User: The target is Protein PBDC1 homolog, from fungi.
Target sequence, possibly one domain of the protein: MSLTQQIDPDNVPNYEDMEKQFAVKAVQHMTVYWSILEKLPGSRLRLTRLDDQIFEHFKREFPDFDPAQELDEDAMKSKQGKEKWRKFSMAYEKGDNKIEDYNFGTMLRKSPKTEYGEKETIFAVRMQFYAIEIARNRAGLNDWIYENAQKEQKKS
Starting binder, a 64-residue minibinder: MTLEEEVLEIIKTSKSKEEAKDRIVDLLYDRNEDSNDGDKYLELTLKVLDEGEERLDEIFDKNR

Co-folded model of the target and the binder:
Amino acid sequence: MSLTQQIDPDNVPNYEDMEKQFAVKAVQHMTVYWSILEKLPGSRLRLTRLDDQIFEHFKREFPDFDPAQELDEDAMKSKQGKEKWRKFSMAYEKGDNKIEDYNFGTMLRKSPKTEYGEKETIFAVRMQFYAIEIARNRAGLNDWIYENAQKEQKKS
Amino acid sequence: MTLEEEVLEIIKTSKSKEEAKDRIVDLLYDRNEDSNDGDKYLELTLKVLDEGEERLDEIFDKNR
Repeated sequence: MSLTQQIDPDNVPNYEDMEKQFAVKAVQHMTVYWSILEKLPGSRLRLTRLDDQIFEHFKREFPDFDPAQELDEDAMKSKQGKEKWRKFSMAYEKGDNKIEDYNFGTMLRKSPKTEYGEKETIFAVRMQFYAIEIARNRAGLNDWIYENAQKEQKKS
Repeated sequence: MTLEEEVLEIIKTSKSKEEAKDRIVDLLYDRNEDSNDGDKYLELTLKVLDEGEERLDEIFDKNR
């Protein structure tokens, strides 16, 4: 599935280059992140130097968000949802709060209870991933990934 | 002190592989606090976890 299906091609400078960058970076990021979660409990993992600020910012802007629940994809993709996430992400574009990859793509699980999979995964902007996965990690909701990997290592 | 030297000290002073891995990740976070590139940070984190796990296996598993 092309990552650019959710991007308006008329609003990008180079559709083909953007599609390639988004796909490559998203898959690469997902693969590395999953490997880390298998080697370290998510509750011990820091994703950025601004994790505390991102966590508090996320709680302020999305006070009804429950990290244990499946993502509301329709809300995220709605006109209002997209604008709210764009504003959230832009806070990390410049200055002392700059995150270089703030607007790159990645893959985000719909639920913390599943592995990455074709129907369990959505494309997301990095700041959506950081906000949601920091919350999931701090709640301990990703720790099962590490625990299962340790059990499988011992069996082999 | 170099990153390698700090990692070796953590391994020497930790009571278990799990404690050593936790402390190594804390060290990486402290050393990368100026880094704003999430791809580079995660790739470095994975590299150090892989290298640290190999070293820990040599110390904790083979010398039992």
Structures and binding outcomes here all come from computational prediction; none has been measured. Would histidine in place of Tyr29, together with isoleucine in place of Thr45, leave the binder binding the target any differently from the starting design?

Advisor: Yes, more strongly, by prediction. Both swaps carry forward as the current lead. Tyr29, on the binder's second helix, packs on the target's Arg46, Thr48 and Arg49 and hydrogen-bonds to the backbone of the last two. His29 keeps only the packing on Arg46. On the third helix, Ile45 packs on the target's Ile36, as Thr45 did. Isoleucine is the greasier partner for that residue, which may help, but the contacts don't explain why losing the tyrosine's bonds costs nothing.

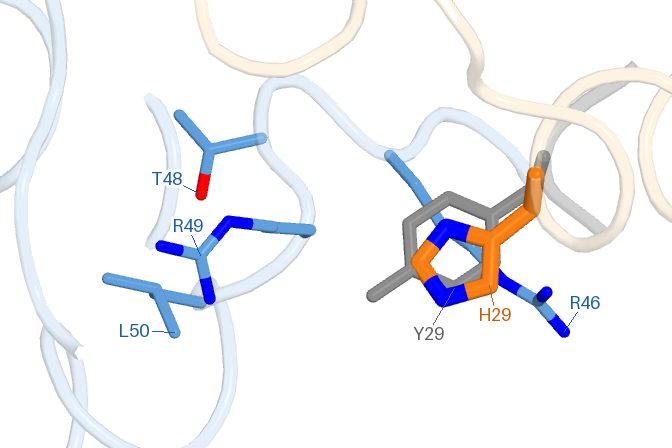
Histidine in place of the binder's Tyr29, with the old side chain in gray, the new one in orange and the target's Arg46, Thr48, Arg49 and Leu50 in blue. Each close-up shows one of several predicted models, with close polar atoms joined by dashes; the text follows the consensus of the predictions, so the two can differ.

User: Does glutamate in place of Lys21, with methionine in place of Asp50, strengthen how the binder holds onto the target?

Advisor: No, binding is predicted to get much weaker, so neither swap is kept. In the current lead, both residues work on the target's Lys39: Lys21, on helix two, hydrogen-bonds to its backbone, and Asp50, on helix three, packs on it and forms a salt bridge. The variant has no reliable predicted placement, so its new contacts can't be read. A likely factor is that uncharged methionine cannot pair with the lysine, though the two swaps aren't separated.

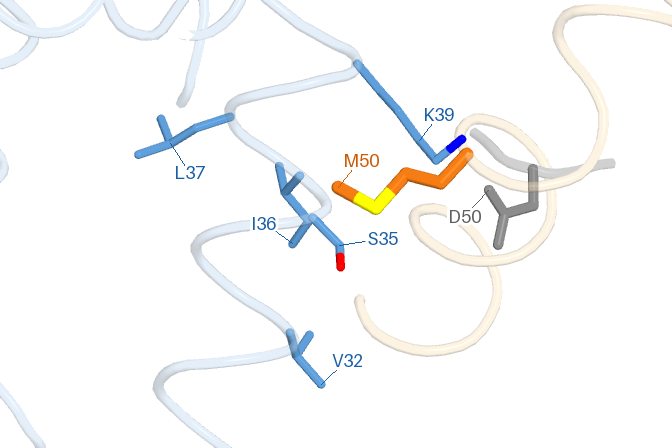
Methionine in place of the binder's Asp50, laid onto the earlier design's pose, near the target's Val32, Ser35, Ile36, Leu37 and Lys39.

User: If we put serine in place of Asp39 and arginine in place of Glu53, do we lose affinity?

Advisor: Yes, predicted affinity falls sharply, and the lead stands. Both sites are on helix three. Asp39 forms salt bridges with the target's Lys25 and Arg126, despite sitting near the like-charged Asp101. Glu53 makes only slight contact with the target's Lys39 and Gln153. The model finds no trustworthy pose for the variant. Serine has no charge to offer those basic residues, and arginine brings a positive charge towards Lys39; either could contribute.

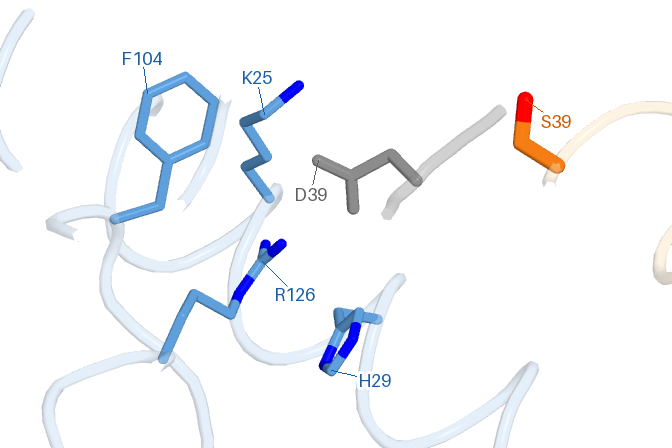
Serine in place of the binder's Asp39, laid onto the earlier design's pose, near the target's Lys25, His29, Phe104 and Arg126.

User: Predict the outcome of tyrosine in place of Leu42 and aspartate in place of Glu43 on complex formation with the target.

Advisor: Complex formation is predicted to be strongly disfavoured, so the lead doesn't change. Leu42, on helix three, packs against the target's His29, Tyr33 and Ile36, while neighbouring Glu43 only grazes Val32. With the pair swapped, the binder has no dependable modelled position. Tyrosine is larger than leucine and carries a polar hydroxyl, so it may suit this close-packed spot poorly. Aspartate keeps the charge of glutamate, but its share of the loss is unknown.

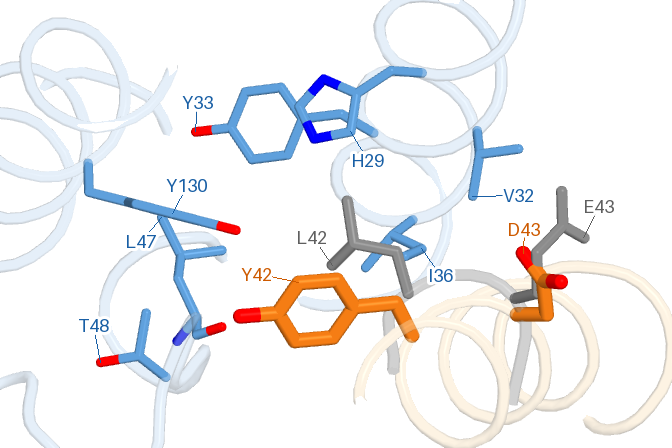
Tyrosine in place of the binder's Leu42 and aspartate in place of Glu43, laid onto the earlier design's pose, near the target's His29, Val32, Tyr33, Ile36, Leu47, Thr48 and Tyr130.

User: How does glutamate in place of Asp30, paired with phenylalanine in place of Ser35, change affinity for the target?

Advisor: Probably lowers it, and by a wide margin; both swaps are dropped. Asp30, on helix two, has no steady contact with the target, and Ser35, in the loop between helices two and three, lies lightly against the target's Arg49. The variant's pose is too uncertain to interpret. Phenylalanine is far bulkier than serine and may not fit where the loop meets the target, but the pair was only tried together.

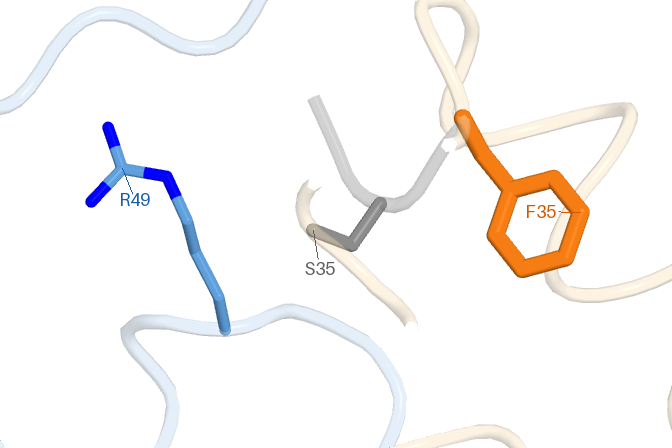
Phenylalanine in place of the binder's Ser35, laid onto the earlier design's pose, near the target's Arg49.

User: In the computational model, does phenylalanine in place of His29, plus glutamate in place of Asp50, tighten or loosen the complex with the target?

Advisor: It loosens the modelled complex severely, so His29 and Asp50 stay. His29 packs on the target's Arg46; Asp50 packs on Lys39 and pairs with its charge. No credible arrangement emerges for the variant. Glutamate preserves the negative charge, whereas phenylalanine gives up histidine's polarity beside an arginine. That loss may matter, although this result can't isolate it.

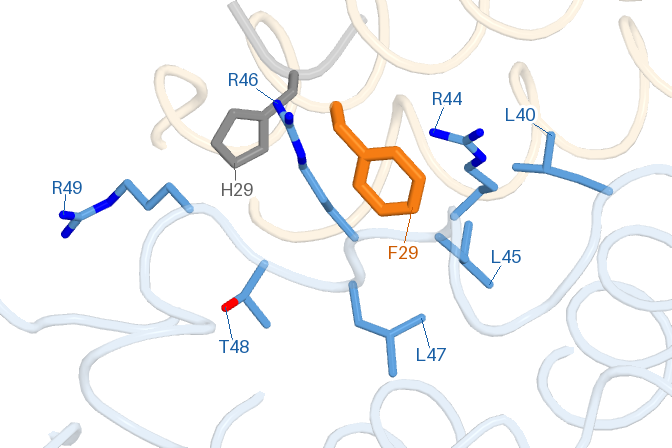
Phenylalanine in place of the binder's His29, laid onto the earlier design's pose, near the target's Leu40, Arg44, Leu45, Arg46, Leu47, Thr48 and Arg49.

User: Would three swaps at once, isoleucine in place of Val25, glutamate in place of Tyr41 and phenylalanine in place of Leu42, leave the binder binding the target any differently from the current lead?

Advisor: Yes, far more weakly, according to the prediction, and none is adopted. Val25, on helix two, packs on the target's Leu40. On helix three, Tyr41 packs on Leu47, and Leu42 on His29, Tyr33 and Ile36. The model can't place the triple variant with confidence. A charged glutamate is a poor match for the target's nonpolar Leu47, which may be part of the problem, but the three effects are tangled.

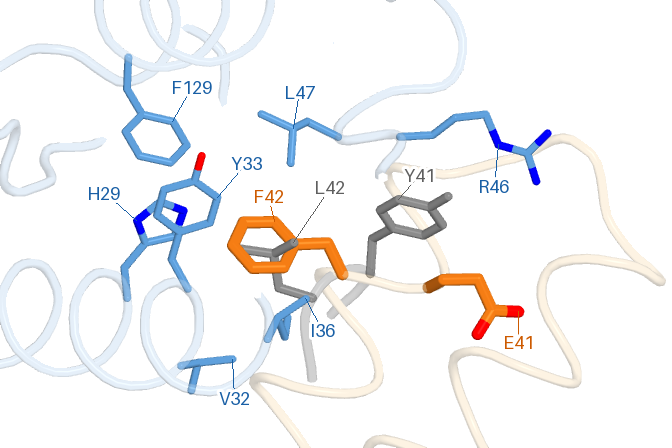
Phenylalanine in place of the binder's Leu42 and glutamate in place of Tyr41, near the target's His29, Val32, Tyr33, Ile36, Arg46, Leu47 and Phe129.

User: Does lysine in place of Glu33, with threonine in place of Asn36, strengthen how the binder holds onto the target?

Advisor: Yes, it is predicted to strengthen binding, and both swaps join the current lead. Glu33, near the end of helix two, has no steady target contact; Lys33 just brushes the target's Arg49. In the loop, Asn36 hydrogen-bonds to Arg49 and shares a backbone-to-backbone bond with Glu100. Thr36 keeps the backbone bond, loses the one to Arg49, and packs on Lys98 and Glu100. Threonine's methyl group may favour that packing, but Lys33 could also contribute.

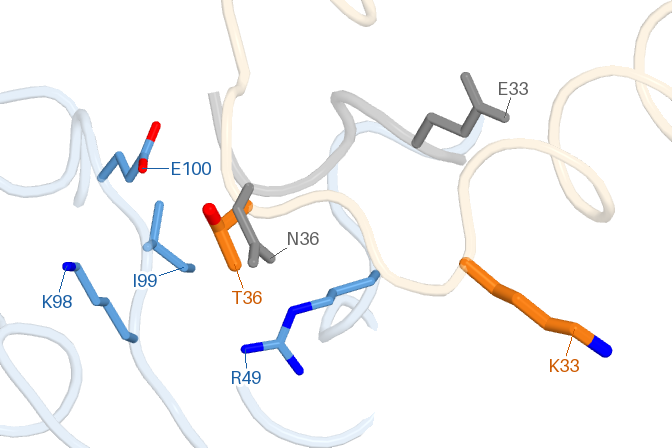
Threonine in place of the binder's Asn36 and lysine in place of Glu33, near the target's Arg49, Lys98, Ile99 and Glu100.

User: If we put methionine in place of Val25 and glutamate in place of Asp50, do we lose affinity?

Advisor: No, we gain it, by prediction, and both swaps are carried forward. Val25 packs only on the target's Leu40; Met25 reaches Leu40, Leu45 and Arg46. Glu50 still packs on Lys39, though the salt bridge Asp50 made there no longer appears, and Thr36 loses its packing on Glu100. Methionine's longer nonpolar side chain plausibly accounts for the wider contact on helix two, but the gain belongs to the pair.

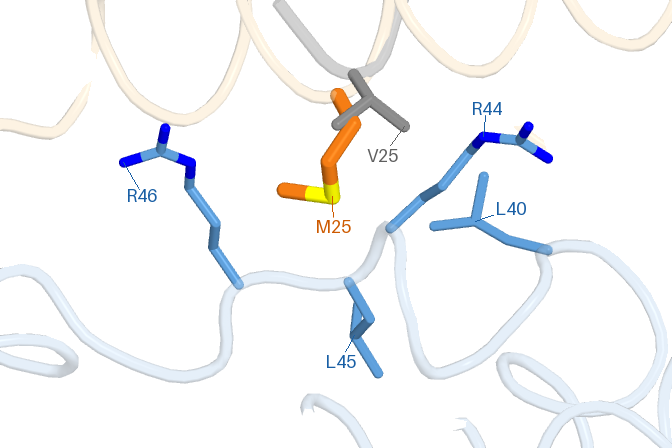
Methionine in place of the binder's Val25, near the target's Leu40, Arg44, Leu45 and Arg46.

User: Predict the outcome of serine in place of His29 and threonine in place of Ser35 on complex formation with the target.

Advisor: Complex formation is predicted to be strongly disfavoured, and the lead is unchanged. Yet the local contacts look much the same: Ser29 still packs on the target's Arg46, and Thr35 keeps the hydrogen bond from its own backbone to Arg49. Farther away, Glu53 loses a salt bridge with Lys39. Serine is smaller than histidine and has no ring, which may weaken the packing, but the contacts don't fully explain so large a drop.

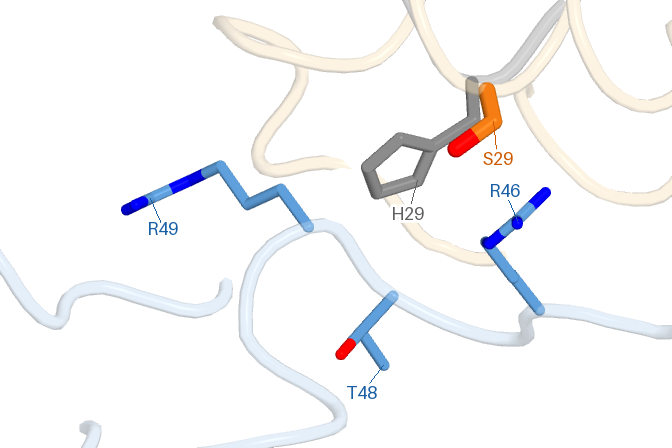
Serine in place of the binder's His29, near the target's Arg46, Thr48 and Arg49.

User: How does glutamate in place of Lys21, combined with glutamine in place of His29, change affinity for the target?

Advisor: Probably lowers it, so Lys21 and His29 remain. Lys21 packs on the target's Lys39 and Leu40 and bonds to the backbone of Lys39. Glu21 gives up its hold on Lys39, packing instead on Leu40 and Arg44 and forming a salt bridge with Arg44. Gln29 still packs on Arg46 and adds a bond to the backbone of Thr48. Meanwhile, Ser35 loses its backbone bond to Arg49, and Thr36 its packing on Lys98. The new polar contacts evidently don't make up for the overall change in the model.

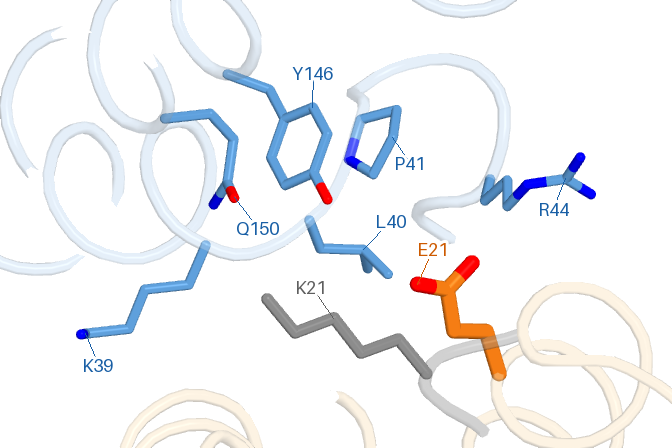
Glutamate in place of the binder's Lys21, near the target's Lys39, Leu40, Pro41, Arg44, Tyr146 and Gln150.

User: In the computational model, do glycine in place of Asp34, proline in place of Gly38 and methionine in place of Leu56 tighten or loosen the complex with the target?

Advisor: They tighten the modelled complex, and all three enter the current lead. Gly38, at the start of helix three, makes a backbone hydrogen bond to the target's Asp101. Pro38 loses it but packs on Thr48, Ile99, Asp101 and Tyr130. Gly34 gives up a slight touch on Arg49, and residue 56 has no steady contact either way. Elsewhere, Leu42 trades His29 for Leu47, and Met25 keeps only Leu40. Proline's nonpolar ring may explain the added packing, but the gain can't be assigned to it alone.

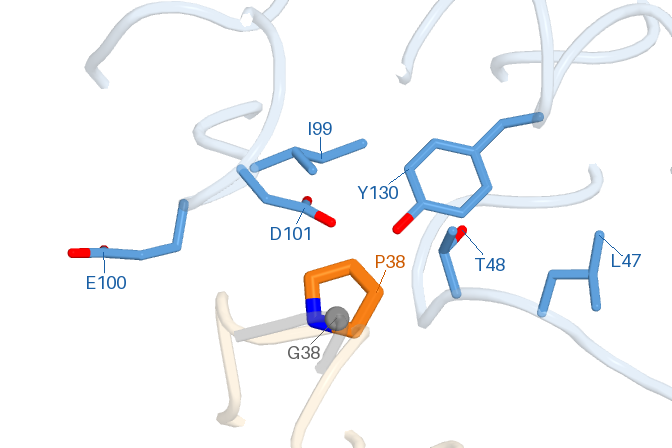
Proline in place of the binder's Gly38, near the target's Leu47, Thr48, Ile99, Glu100, Asp101 and Tyr130.

User: Would methionine in place of His29, along with serine in place of Thr36, leave the binder binding the target any differently from the current lead?

Advisor: Yes, much more weakly, the prediction says, so both are set aside. His29 packs on the target's Arg46. Thr36 packs on Lys98 and shares a backbone bond with Glu100. The variant yields no firm pose to compare. Methionine lacks histidine's polarity, and serine lacks threonine's methyl group; either loss might contribute.

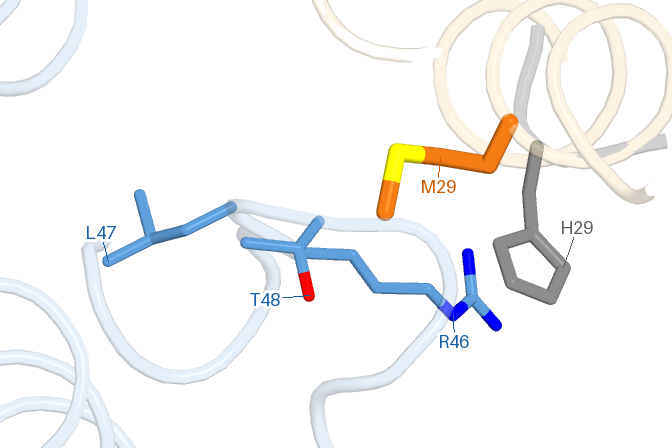
Methionine in place of the binder's His29, laid onto the earlier design's pose, near the target's Arg46, Leu47 and Thr48.

User: Does arginine in place of Asn32, with glutamate in place of Tyr41, strengthen how the binder holds onto the target?

Advisor: No, binding is predicted to get weaker, and the lead holds. Asn32, on helix two, barely meets the target's Thr48 and Arg49. Arg32 does more, packing on Thr48 and bonding to the backbone of Arg46 and Thr48, and Glu53 gains a bond to Gln153. But Glu41 has no steady contact where Tyr41 packed on Leu47. Losing that aromatic contact may outweigh the additions, though the swaps came as a pair.

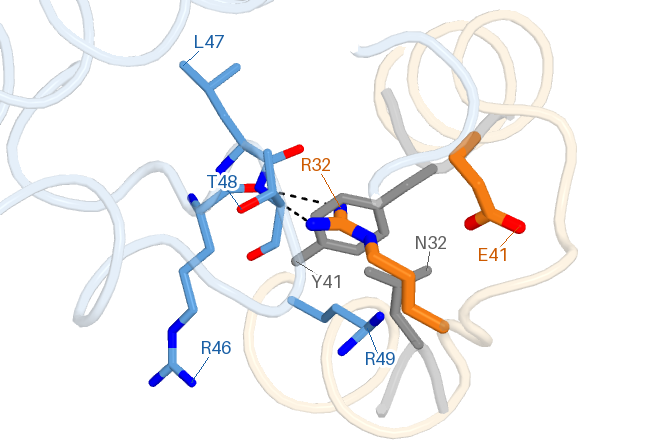
Arginine in place of the binder's Asn32 and glutamate in place of Tyr41, near the target's Arg46, Leu47, Thr48 and Arg49.

User: If we put alanine in place of Leu46 and tyrosine in place of Leu49, do we lose affinity?

Advisor: Yes, predicted affinity falls, and both leucines stay. Leu46, on helix three, packs on the target's Val32, Ser35, Ile36 and Lys39; Ala46 reaches only Ile36. Tyr49 packs on Lys39, as Leu49 did, and also on Leu40, while Met25 regains Leu45. Alanine's small side chain probably leaves the space around Ile36 less well filled, although Tyr49 may also play a part.

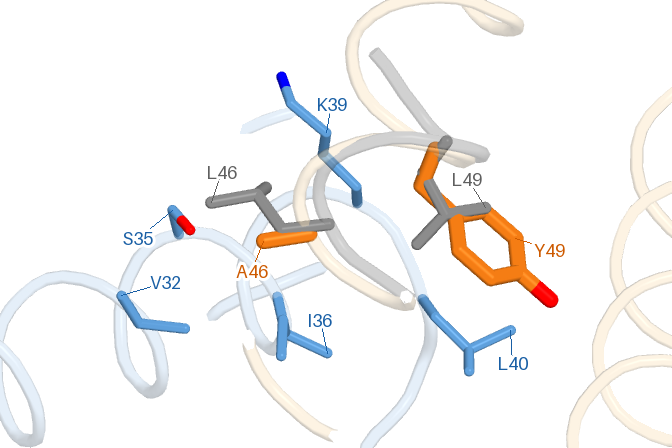
Alanine in place of the binder's Leu46 and tyrosine in place of Leu49, near the target's Val32, Ser35, Ile36, Lys39 and Leu40.

User: Predict the outcome of alanine in place of Lys40 and valine in place of Ile59 on complex formation with the target.

Advisor: Predicted to leave complex formation essentially unaffected, so the current lead is retained. Both residues are on helix three, and neither has a steady target contact before or after the swap. That fits the flat result: these side chains appear to sit outside the working interface.

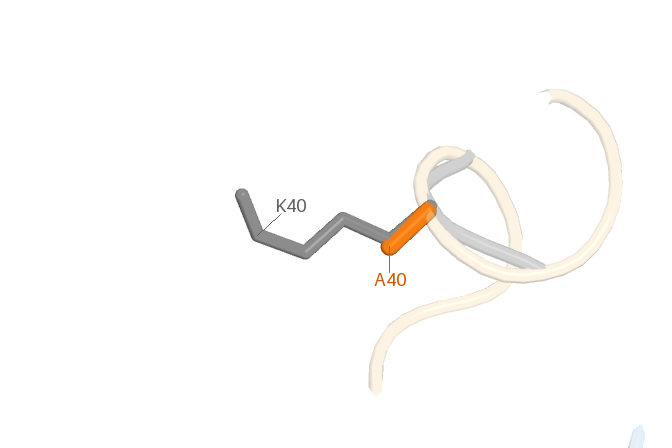
Alanine in place of the binder's Lys40, with no target residue close enough to be drawn.

User: How does glutamate in place of Asp22, together with tyrosine in place of Glu53, change affinity for the target?

Advisor: Probably lowers it a great deal; neither swap is kept. Asp22, on helix two, packs on the target's Arg44 and forms a salt bridge; Glu22 keeps only the salt bridge. Tyr53 packs on Lys39 and bonds to its backbone, replacing Glu53's salt bridge. Lys21 loses its own bond to that backbone, and Thr36 its packing on Lys98. Tyrosine has no negative charge to pair with Lys39, a possible factor in the loss.

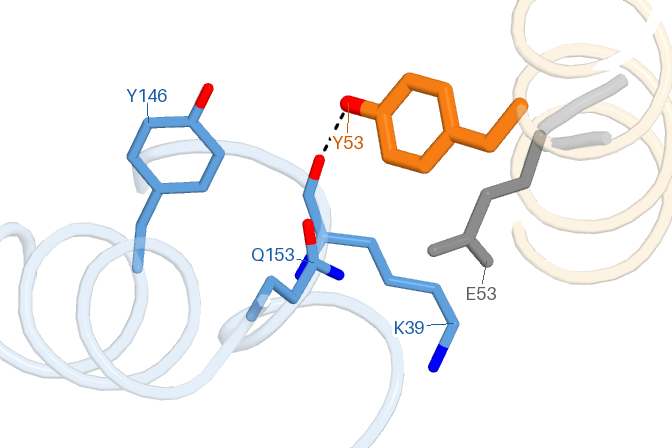
Tyrosine in place of the binder's Glu53, near the target's Lys39, Tyr146 and Gln153.

User: In the computational model, do alanine in place of Lys21, glutamine in place of Glu53 and asparagine in place of Asp57 tighten or loosen the complex with the target?

Advisor: They loosen the modelled complex drastically, and all three are rejected. Lys21 packs on the target's Leu40 and bonds to the backbone of Lys39, Glu53 forms a salt bridge with Lys39, and Asp57 hydrogen-bonds to Gln153. No convincing pose remains for the variant. Alanine cannot make the lysine's side-chain bond, and glutamine lacks glutamate's charge, so several anchors may weaken together.

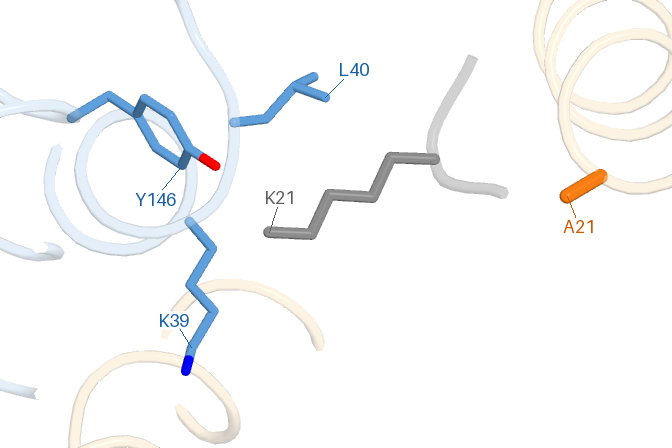
Alanine in place of the binder's Lys21, laid onto the earlier design's pose, near the target's Lys39, Leu40 and Tyr146.

User: Which design is the overall best?

Advisor: The one completed by Gly34, Pro38 and Met56, which also carries Met25, His29, Lys33, Thr36, Ile45 and Glu50. It is predicted to bind far better than the starting design, with a confidently modelled interface.
Best design: MTLEEEVLEIIKTSKSKEEAKDRIMDLLHDRNKGSTDPDKYLELILKVLEEGEERMDEIFDKNR

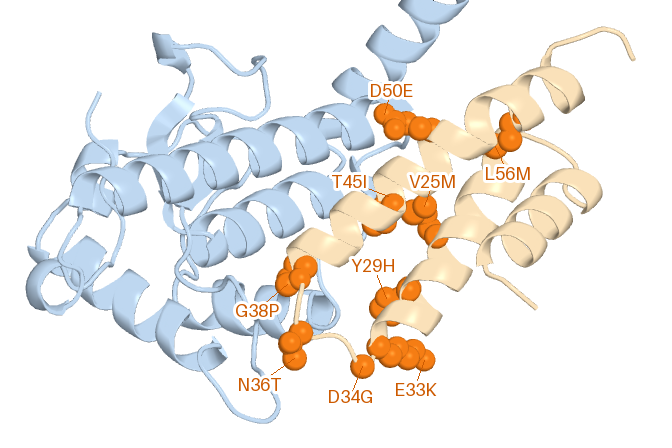
The whole final complex, with the target in pale blue, the binder in pale orange and the side chains that differ from the start as orange spheres.

User: What does this target want from a binder?

Advisor: The predictions favour a nonpolar core on helix three: Leu42, Ile45, Leu46 and Leu49 against the target's Ile36, Leu47, Val32 and Lys39. Larger aromatics at 42 appear only in losing combinations, as does alanine at 46. Tyr41 belongs beside the target's Leu47; both variants with glutamate there lose.

Around that core, charge should complement the target's basic residues: acids at 22 for Arg44, at 39 for Arg126, and at 50 and 53 for Lys39. Every variant that removes the acid at 39, 50 or 53 fares far worse, always with other swaps present. Lys21 is worth keeping too, for its bond to the backbone of Lys39.

On helix two, methionine at 25 suits Leu40. Histidine is the best choice seen at 29, where phenylalanine, serine, glutamine and methionine all come in losing combinations; the contacts don't fully say why. Where the loop meets helix three, the predictions favour small Ser35, Thr36 and Pro38, and advise against bulk at 35. Because most swaps were tested together, these are preferences to test one at a time, not settled rules.